# Mutating a nanobody against a Micrococcaceae primase-associated protein

The target was a DNA primase/nucleoside triphosphatase C-terminal domain-containing protein from Micrococcaceae, possibly a single domain of it.

Target sequence: MTMSDYSRFISDCIAADAGEDHGLTDDELYGVYISWCALRRQIPEPCKAFWAAMAKLGFDERRRINRRYVRPGLRMTGPAAVDYILASRASLA

Starting nanobody (numbered sequentially, not by an antibody scheme): QVQLQESGGGLVQAGGSLRLSCAASGRTDSIYAIGWFRQAPGKEREFVATVDWDDGDTVYADFVKGRFTLSRDNAKNMVYLQMNSLKPEDTAVYYCGALLEVDDGLLSADNAYWGQGTQVTVSS

Backbone model:
């Protein structure tokens, strides 16, 4: 997967306009990336490679907000976010 | 609050077709997306298809390609899943799920709403 592909993931799935008291955890950011790959029929990169790419794109800062470590100012959008949020909840009873 | 009501499930032989319906009511003006998900016994719920409520753009899971078609009727707040060429592995409870967008543009599981599910059984 190229840096162009990672930039497309960010463009498709991430908005950097959340307030300074909001952000995405590592699990949320990698989770939506997994969903994005699945929707495109791509095998996701291992998390190590993913985080190296995120660092190159400027998303390596972590901040503690509300007892959680998050990448600040980020929110998820798009169909991959819908898949991540709705499919990642506990199974329906 | 949004209420979702699925219908159209049933028993069908392999190769057959079913059309599922999802009726949305309540605060439908805040819907970000509606989608179909399915859960077979002992398995995790999996994504089937979703539609963006603003522009109508649809996305399908890879296993669906060519067999299922998602459509909507904006005037009636209805979403449909036309399922063709059904296989026994499509047997599951199918759920309609809606995700609402809150005022600050945030998407959260706290704003997810589900129907009761409709059983689809495909016999071999």
């Amino acid at each position: 997967m190229t840096m162009s592909d990672y930039s497309r993931f960010i463009s498709d799935c991430i908005a950097a306009d959340a307030g300074e008291d909001h952000g995405l955890t590592d699990d949320e950011l990698y989770g939506v990336y997994i969903s994005w790959c699945a929707l495109r029929r791509q095998i996701p990169e291992p998390c190590k490679a993913f985080w190296a790419a995120m660092a190159k794109l400027g998303f390596d800062e972590r901040r503690r907000i509300n007892r959680r470590y998050v990448r600040p100012g980020l929110r998820m959008t798009g169909p991959a976010a819908v898949d991540y949020i709705l499919a990642s909840r506990a199974s329906l009873a | 609050q949004v209420q979702l009501q699925e219908s159209g499930g049933g028993l069908v032989q392999a190769g057959g077709s079913l059309r599922l319906s999802c009726a949305a009511s309540g605060r439908t003006d805040s819907i970000y997306a509606i989608g179909w998900f399915r859960q077979a016994p002992g398995k995790e719920r999996e994504f089937v298809a979703t539609v963006d409520w603003d522009d109508g753009d649809t996305v399908y899971a890879d296993f669906v390609k060519g067999r299922f078609t998602l459509s909507r009727d904006n005037a009636k707040n209805m979403v449909y899943l036309q399922m063709n060429s059904l296989k026994p592995e499509d047997t599951a409870v199918y759920y309609c799920g809606a995700l609402l967008e809150v005022d600050d543009g945030l998407l959260s599981a706290d704003n997810a709403y589900w129907g009761q599910g409709t059983q689809v059984t495909v016999s071999s």

All structures and binding effects below were computed, not measured.

## Step 1: A33Y

The A33Y variant's predicted affinity for the target decreased sharply. The binder's Ala33, in CDR1, had rested against Val82 on a target helix. With tyrosine there, the complex could not be modelled reliably, so no new contacts could be read. A site that suited a methyl group may have had no room for a phenol ring. The starting design remained the incumbent.

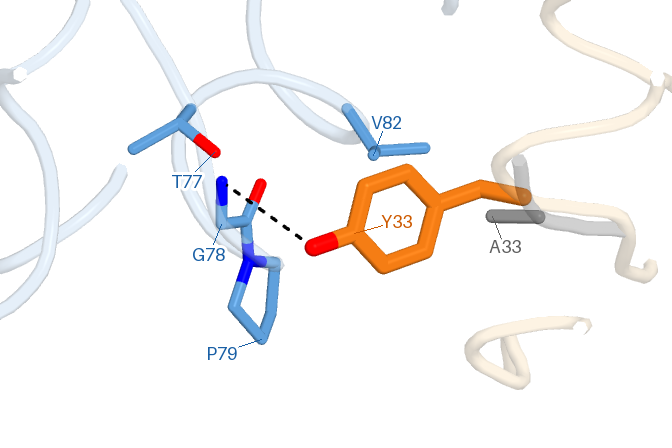
A33Y near the target's Thr77, Gly78, Pro79 and Val82, with the old side chain in gray, the new one in orange and target residues in blue. The close-ups each come from a single predicted structure, whose polar contacts are dashed; the discussion ignores those that don't recur across predictions.

## Step 2: A112G

The binder carrying A112G roughly matched the incumbent in predicted binding. Its Ala112, in CDR3, had only grazed the target's Leu86, whereas Gly112 made a backbone hydrogen bond to the target's Arg89. Elsewhere, the binder's Leu107 gained contact with the target's Ile85, and its Phe37 lost contact with the target's Ala87. The gains and losses may have cancelled, and the mutation was not carried forward.

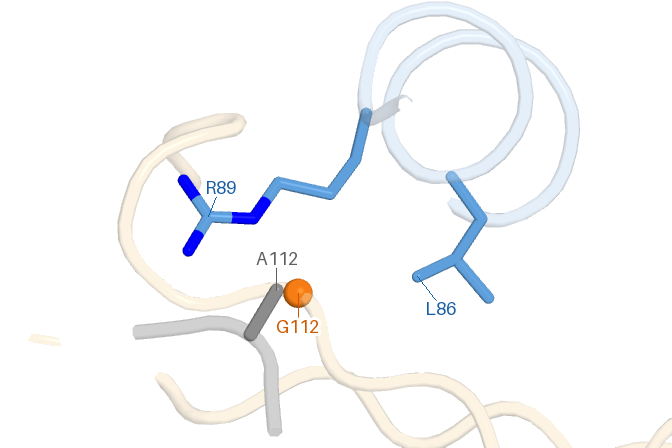
A112G beside the target's Leu86 and Arg89.

## Step 3: L107V

The prediction was that L107V weakened binding. The binder's Leu107, in CDR3, had packed against Met76 in a target loop, and the valine variant gave no dependable pose. Valine is also hydrophobic, but it is a carbon shorter and branches next to the backbone, so it may have filled the site less well. Leucine stayed.

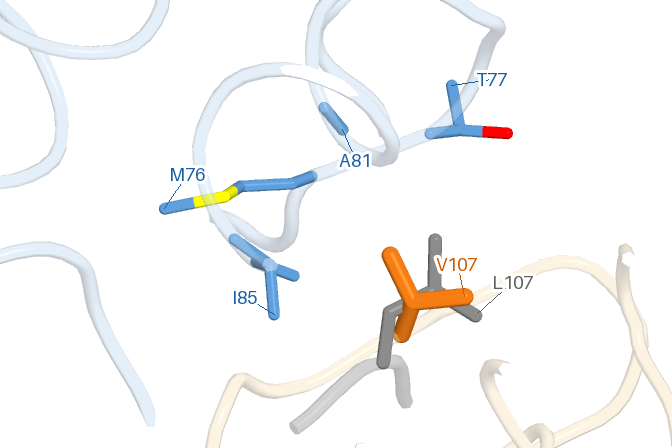
L107V with the target's Met76, Thr77, Ala81 and Ile85.

## Step 4: A109F

Given A109F, modelled binding to the target dropped. The binder's Ala109, in CDR3, had lain against the target's Arg89. An aromatic ring can stack on arginine, but this variant's position on the target was too uncertain to show any such contact. Phenylalanine was perhaps too large for the space, and the incumbent was unchanged.

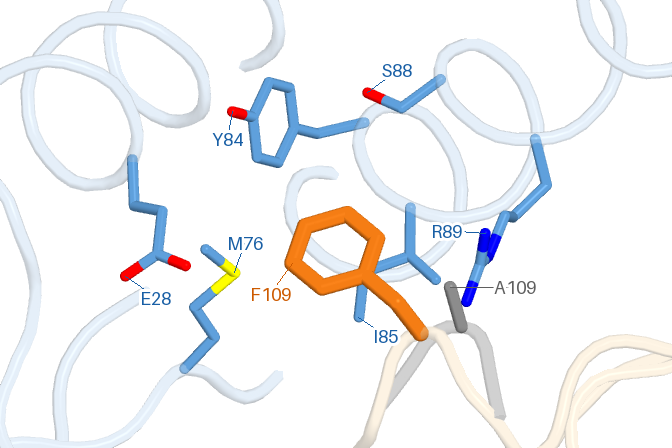
A109F among the target's Glu28, Met76, Tyr84, Ile85, Ser88 and Arg89.

## Step 5: L106V

With the incumbent as the baseline, L106V lowered predicted affinity. The binder's Leu106, in CDR3, had packed against the target's loop residues His22 and Arg75. Although polar, these offer a ring face and a stretch of methylene groups for a hydrophobic partner to cover. No trustworthy complex emerged with valine, which may have been too short to span them. The mutation was dropped.

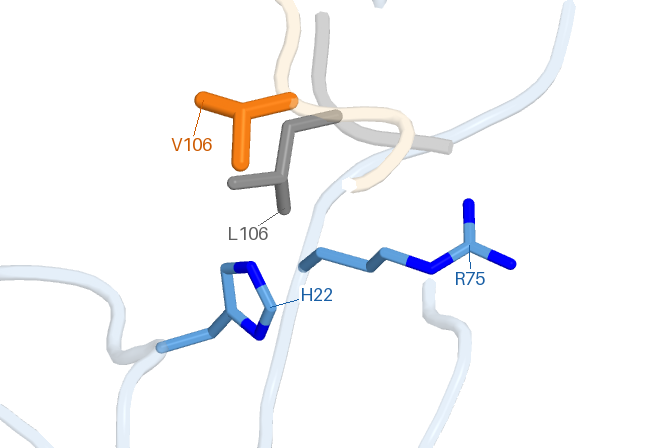
L106V next to the target's His22 and Arg75.

## Step 6: L99V

The L99V variant's computed affinity for the target increased. The binder's Leu99, in CDR3, had touched the target's Val82 and Ile85. Val99 kept those contacts and added Leu86, engaging a hydrophobic patch on one face of the helix.

The binder's Leu107 also reached the target's Ile85, and its Ala112 gained packing and a backbone hydrogen bond with the target's Arg89, while its Phe37 lost the target's Ala87. A smaller side chain making broader contact suggested that valine let CDR3 settle more closely on the helix. The L99V design became the incumbent.

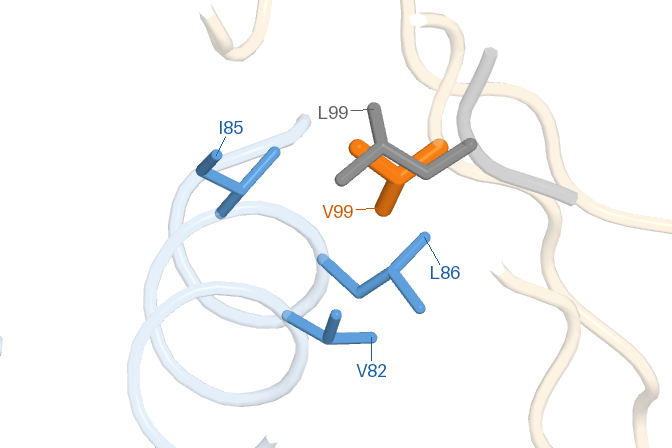
L99V against the target's Val82, Ile85 and Leu86.

## Step 7: L106D

Carrying L106D, the binder was predicted to underperform the incumbent. Its Asp106 formed a hydrogen bond to the target's His22, but leucine's packing on His22 and Arg75 was gone, and no salt bridge to Arg75 appeared. A carboxylate is costly to strip of water, and the hydrogen bond probably did not repay the lost nonpolar contact. As with valine, the result pointed to a need for leucine's hydrophobic reach, and Leu106 was retained.

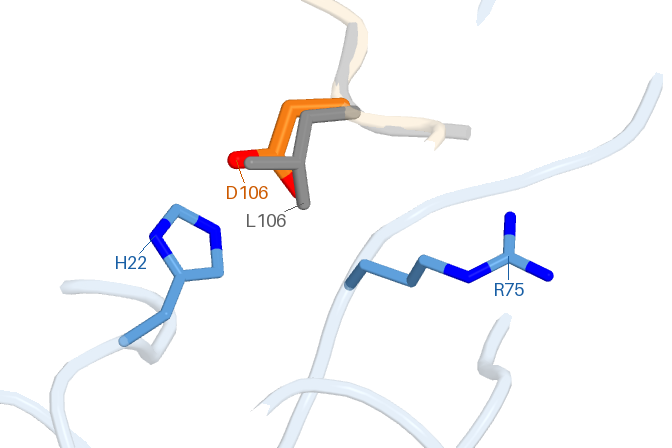
L106D with the target's His22 and Arg75.

## Step 8: L107F

L107F was expected to weaken binding greatly. In the incumbent, the binder's Leu107 lay against both Met76 and Ile85 of the target, bridging loop and helix. The phenylalanine variant could not be placed with confidence. Since the smaller valine had also fared poorly, the site seemed to select for shape as well as hydrophobicity. The incumbent stood.

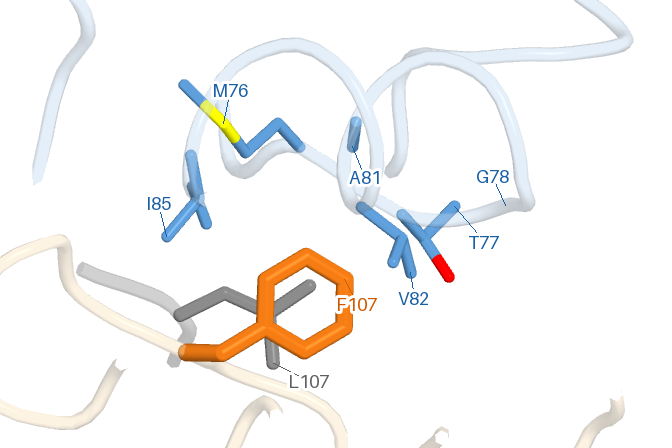
L107F among the target's Met76, Thr77, Gly78, Ala81, Val82 and Ile85.

## Step 9: Y32H

Predicted binding fell with Y32H. The binder's Tyr32, in CDR1, had hydrogen bonded to the target's Thr77 and the backbone of Gly78 while packing on Val82. His32 made neither bond and only brushed Val82, and the binder's Trp114 lost its packing on the target's Arg89. Histidine is aromatic and can hydrogen bond, but it was probably too short to reach the loop as tyrosine had. Tyrosine was kept.

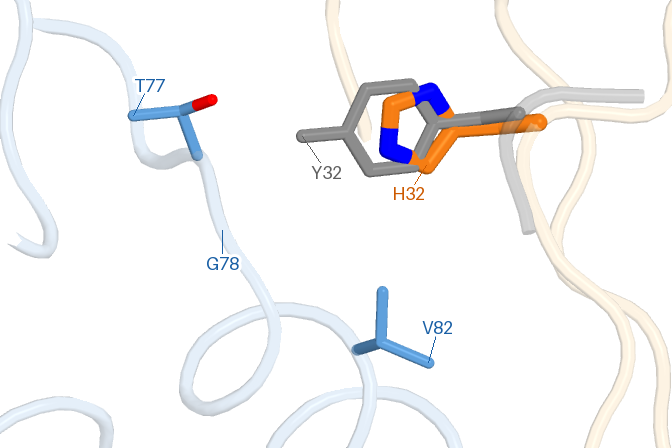
Y32H near the target's Thr77, Gly78 and Val82.

## Step 10: G97F

Relative to the incumbent, G97F lowered modelled affinity. The binder's Gly97, at the base of CDR3, had scarcely met the target's Leu86, and Phe97 packed on both Val82 and Leu86.

The surrounding interface shifted as well. The binder's Ala33 lost the target's Val82, and its Phe37 moved from the target's Leu86 to Leu92. Its Asp62 exchanged packing on the target's Arg41 for a backbone hydrogen bond with Leu39, while its Glu46 formed a salt bridge with that arginine. The ring appeared to displace existing contacts on the helix, which may have outweighed the additions. Glycine stayed.

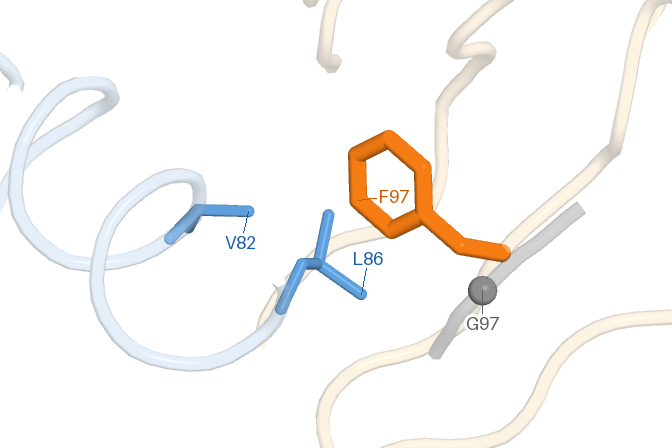
G97F against the target's Val82 and Leu86.

## Step 11: L107V

Affinity was predicted to decrease steeply when L107V was made on the L99V background. This time a pose was available. The binder's Val107 still touched the target's Met76 and Ile85, and it added a backbone-to-backbone hydrogen bond with Met76. The binder's Phe37, Gly105 and Ala109 gained contacts with the target's Ala87, Thr77 and Ile85, respectively.

However, the binder's Leu106 lost the target's His22, and its Ala112 lost the hydrogen bond to the target's Arg89. The shorter side chain may have pulled CDR3 out of position, though the contacts alone did not explain so large a decline. Leu107 was again retained.

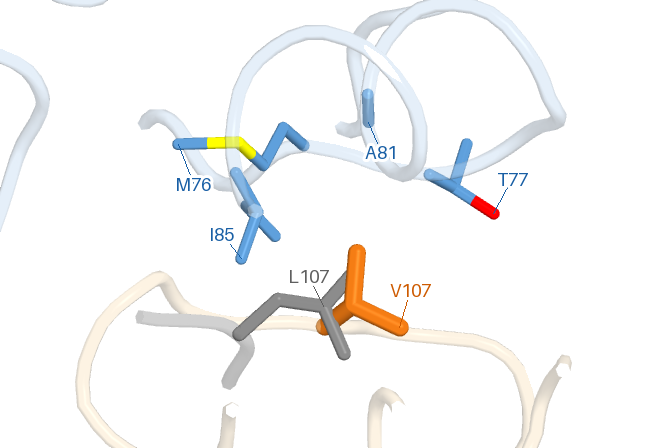
L107V on the L99V background, with the target's Met76, Thr77, Ala81 and Ile85.

## Step 12: A98Q

With A98Q, the binder fell far short of the incumbent in computed binding. Its Ala98, in CDR3, had made only marginal contact with the target's Leu86, and no reliable pose was found for the glutamine variant. A longer, polar side chain might have crowded the interface or disturbed the base of the loop, but the contacts could not settle this. The mutation was discarded.

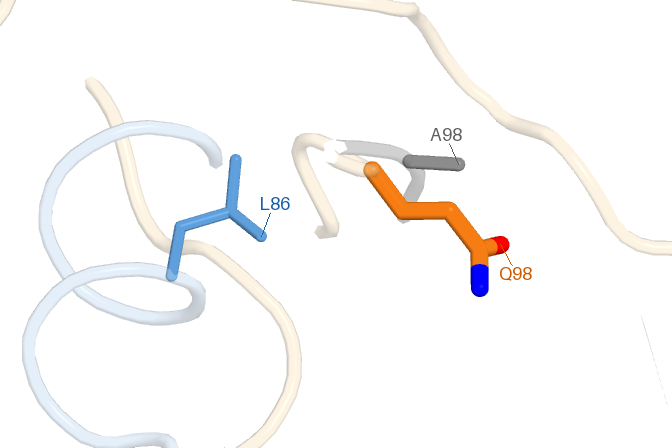
A98Q near the target's Leu86, with the variant laid onto the earlier design's pose.

## Step 13: G105A

The calculations suggested that G105A weakened binding. The binder's Gly105, in CDR3, had made a backbone hydrogen bond to the target's Arg75. Ala105 kept it and added packing on the same residue, so the contacts did not account for the result. One possibility was that the loop needed a backbone conformation that glycine adopts more easily. The incumbent was unchanged.

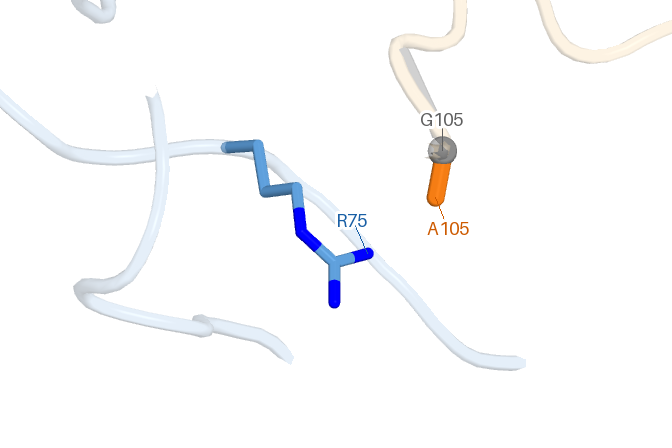
G105A beside the target's Arg75.

## Step 14: A109V

Modelled binding to the target rose with A109V. The binder's Ala109 had made a backbone hydrogen bond to the target's Arg89. Val109 instead packed against the target's Ser88 and Arg89, where the helix gives way to a loop, while the binder's Phe47 lost contact with the target's Asp83. Read alongside A109F, which was tried on the starting design, this suggested room for a modestly larger side chain but not a ring. L99V + A109V became the incumbent.

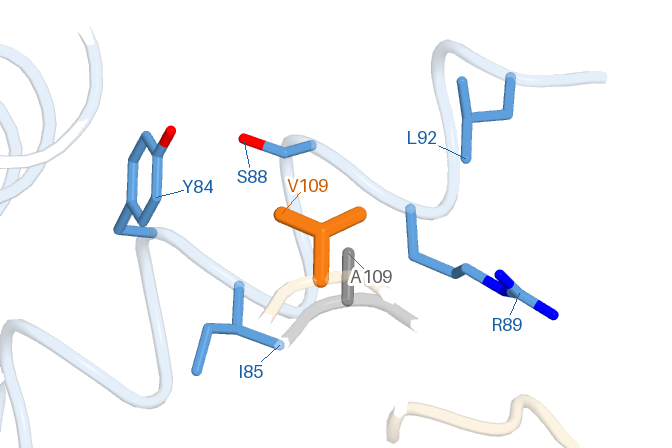
A109V with the target's Tyr84, Ile85, Ser88, Arg89 and Leu92.

## Step 15: Y32N

Against the incumbent, Y32N lowered predicted affinity by a wide margin. Like histidine, the binder's Asn32 lost the hydrogen bonds to the target's Thr77 and Gly78 and hardly reached Val82. The binder's Ala112 and Trp114 also lost hydrogen bonds to the target's Arg89 and Leu86, respectively. New packing of the binder's Arg45 on the target's Ala90, and of its Val109 on the target's Tyr84, evidently did not compensate. Both replacements implied that tyrosine's length, ring and hydroxyl worked together, and it stayed.

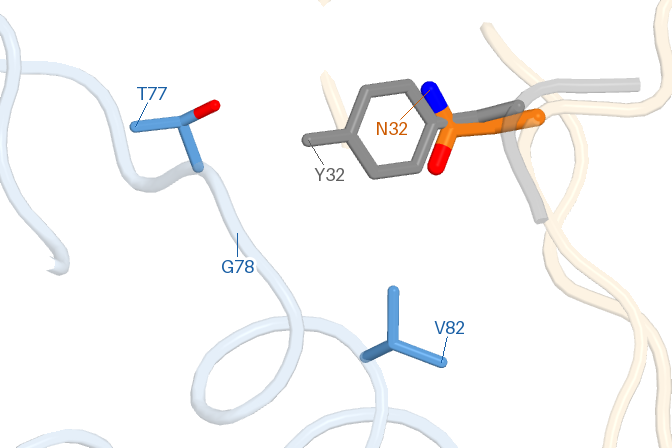
Y32N near the target's Thr77, Gly78 and Val82.

## Step 16: A112G

The A112G variant's predicted affinity increased on the L99V + A109V background. The binder's Gly112 kept the backbone hydrogen bond that alanine had made to the target's Arg89, while its Val109 traded packing on Arg89 for the target's Tyr84. Losing the methyl group may have freed CDR3 to seat Val109 along the helix. Because the same mutation had been about neutral in step 2, its benefit seemed to depend on one or both valines. It was carried forward.

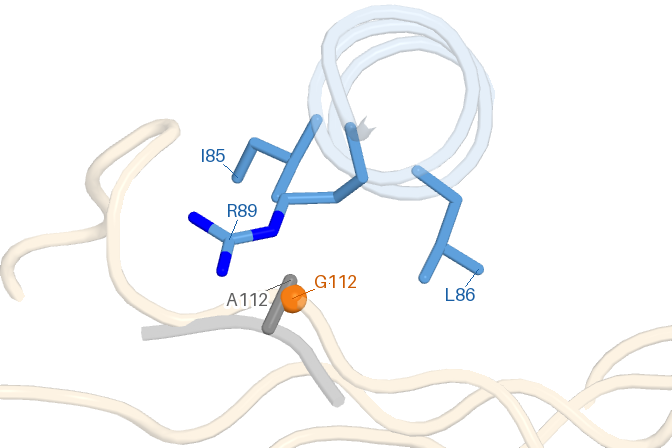
A112G on the L99V + A109V background, with the target's Ile85, Leu86 and Arg89.

## The final design: L99V + A109V + A112G

The best design overall was predicted to bind far better than the start, although its modelled interface carried only moderate confidence.

Final nanobody: QVQLQESGGGLVQAGGSLRLSCAASGRTDSIYAIGWFRQAPGKEREFVATVDWDDGDTVYADFVKGRFTLSRDNAKNMVYLQMNSLKPEDTAVYYCGAVLEVDDGLLSVDNGYWGQGTQVTVSS

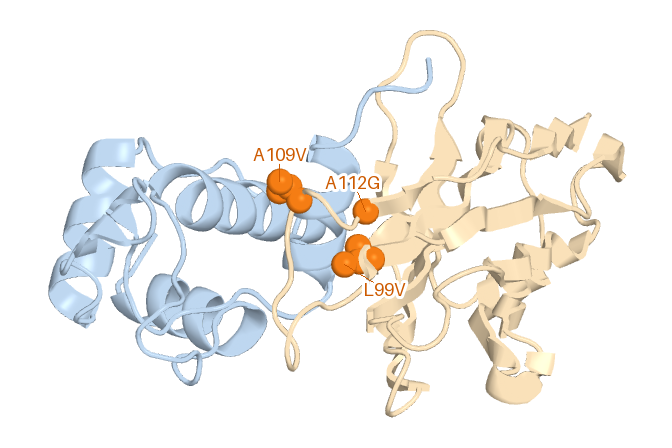
The whole final complex, with the target in pale blue, the binder in pale orange and the side chains that differ from the start as orange spheres.

## What this target wants from a binder

The predictions favored close hydrophobic cover of the target's Val82, Ile85 and Leu86. Compact valines suited binder positions 99 and 109, the first on that patch and the second along the target's Tyr84, Ile85 and Ser88. The binder's framework contributed too, with Phe37 and Trp114 on the target's Leu86, and Arg45, Tyr95 and Trp114 on its Leu92, though these positions were never mutated.

At the target's loops, the models preferred longer side chains. These were the binder's Tyr32, which linked the target's Gly78 backbone and Val82, its Leu106 across the target's His22 and Arg75, and its Leu107 between the target's Met76 and Ile85. The target's Arg89 was held by hydrogen bonds from the binder's backbone at 109, 110 and 112. Glycine was favored at binder position 105, and at 112 once the valines were present.

The predictions argued against bulky replacements at binder positions 33, 97, 98, 107 and 109, shorter ones at 32, 106 and 107, and trading the packing at 106 for a charge. Added contacts alone were a poor guide, and the mutations they favored were all small changes in size within CDR3.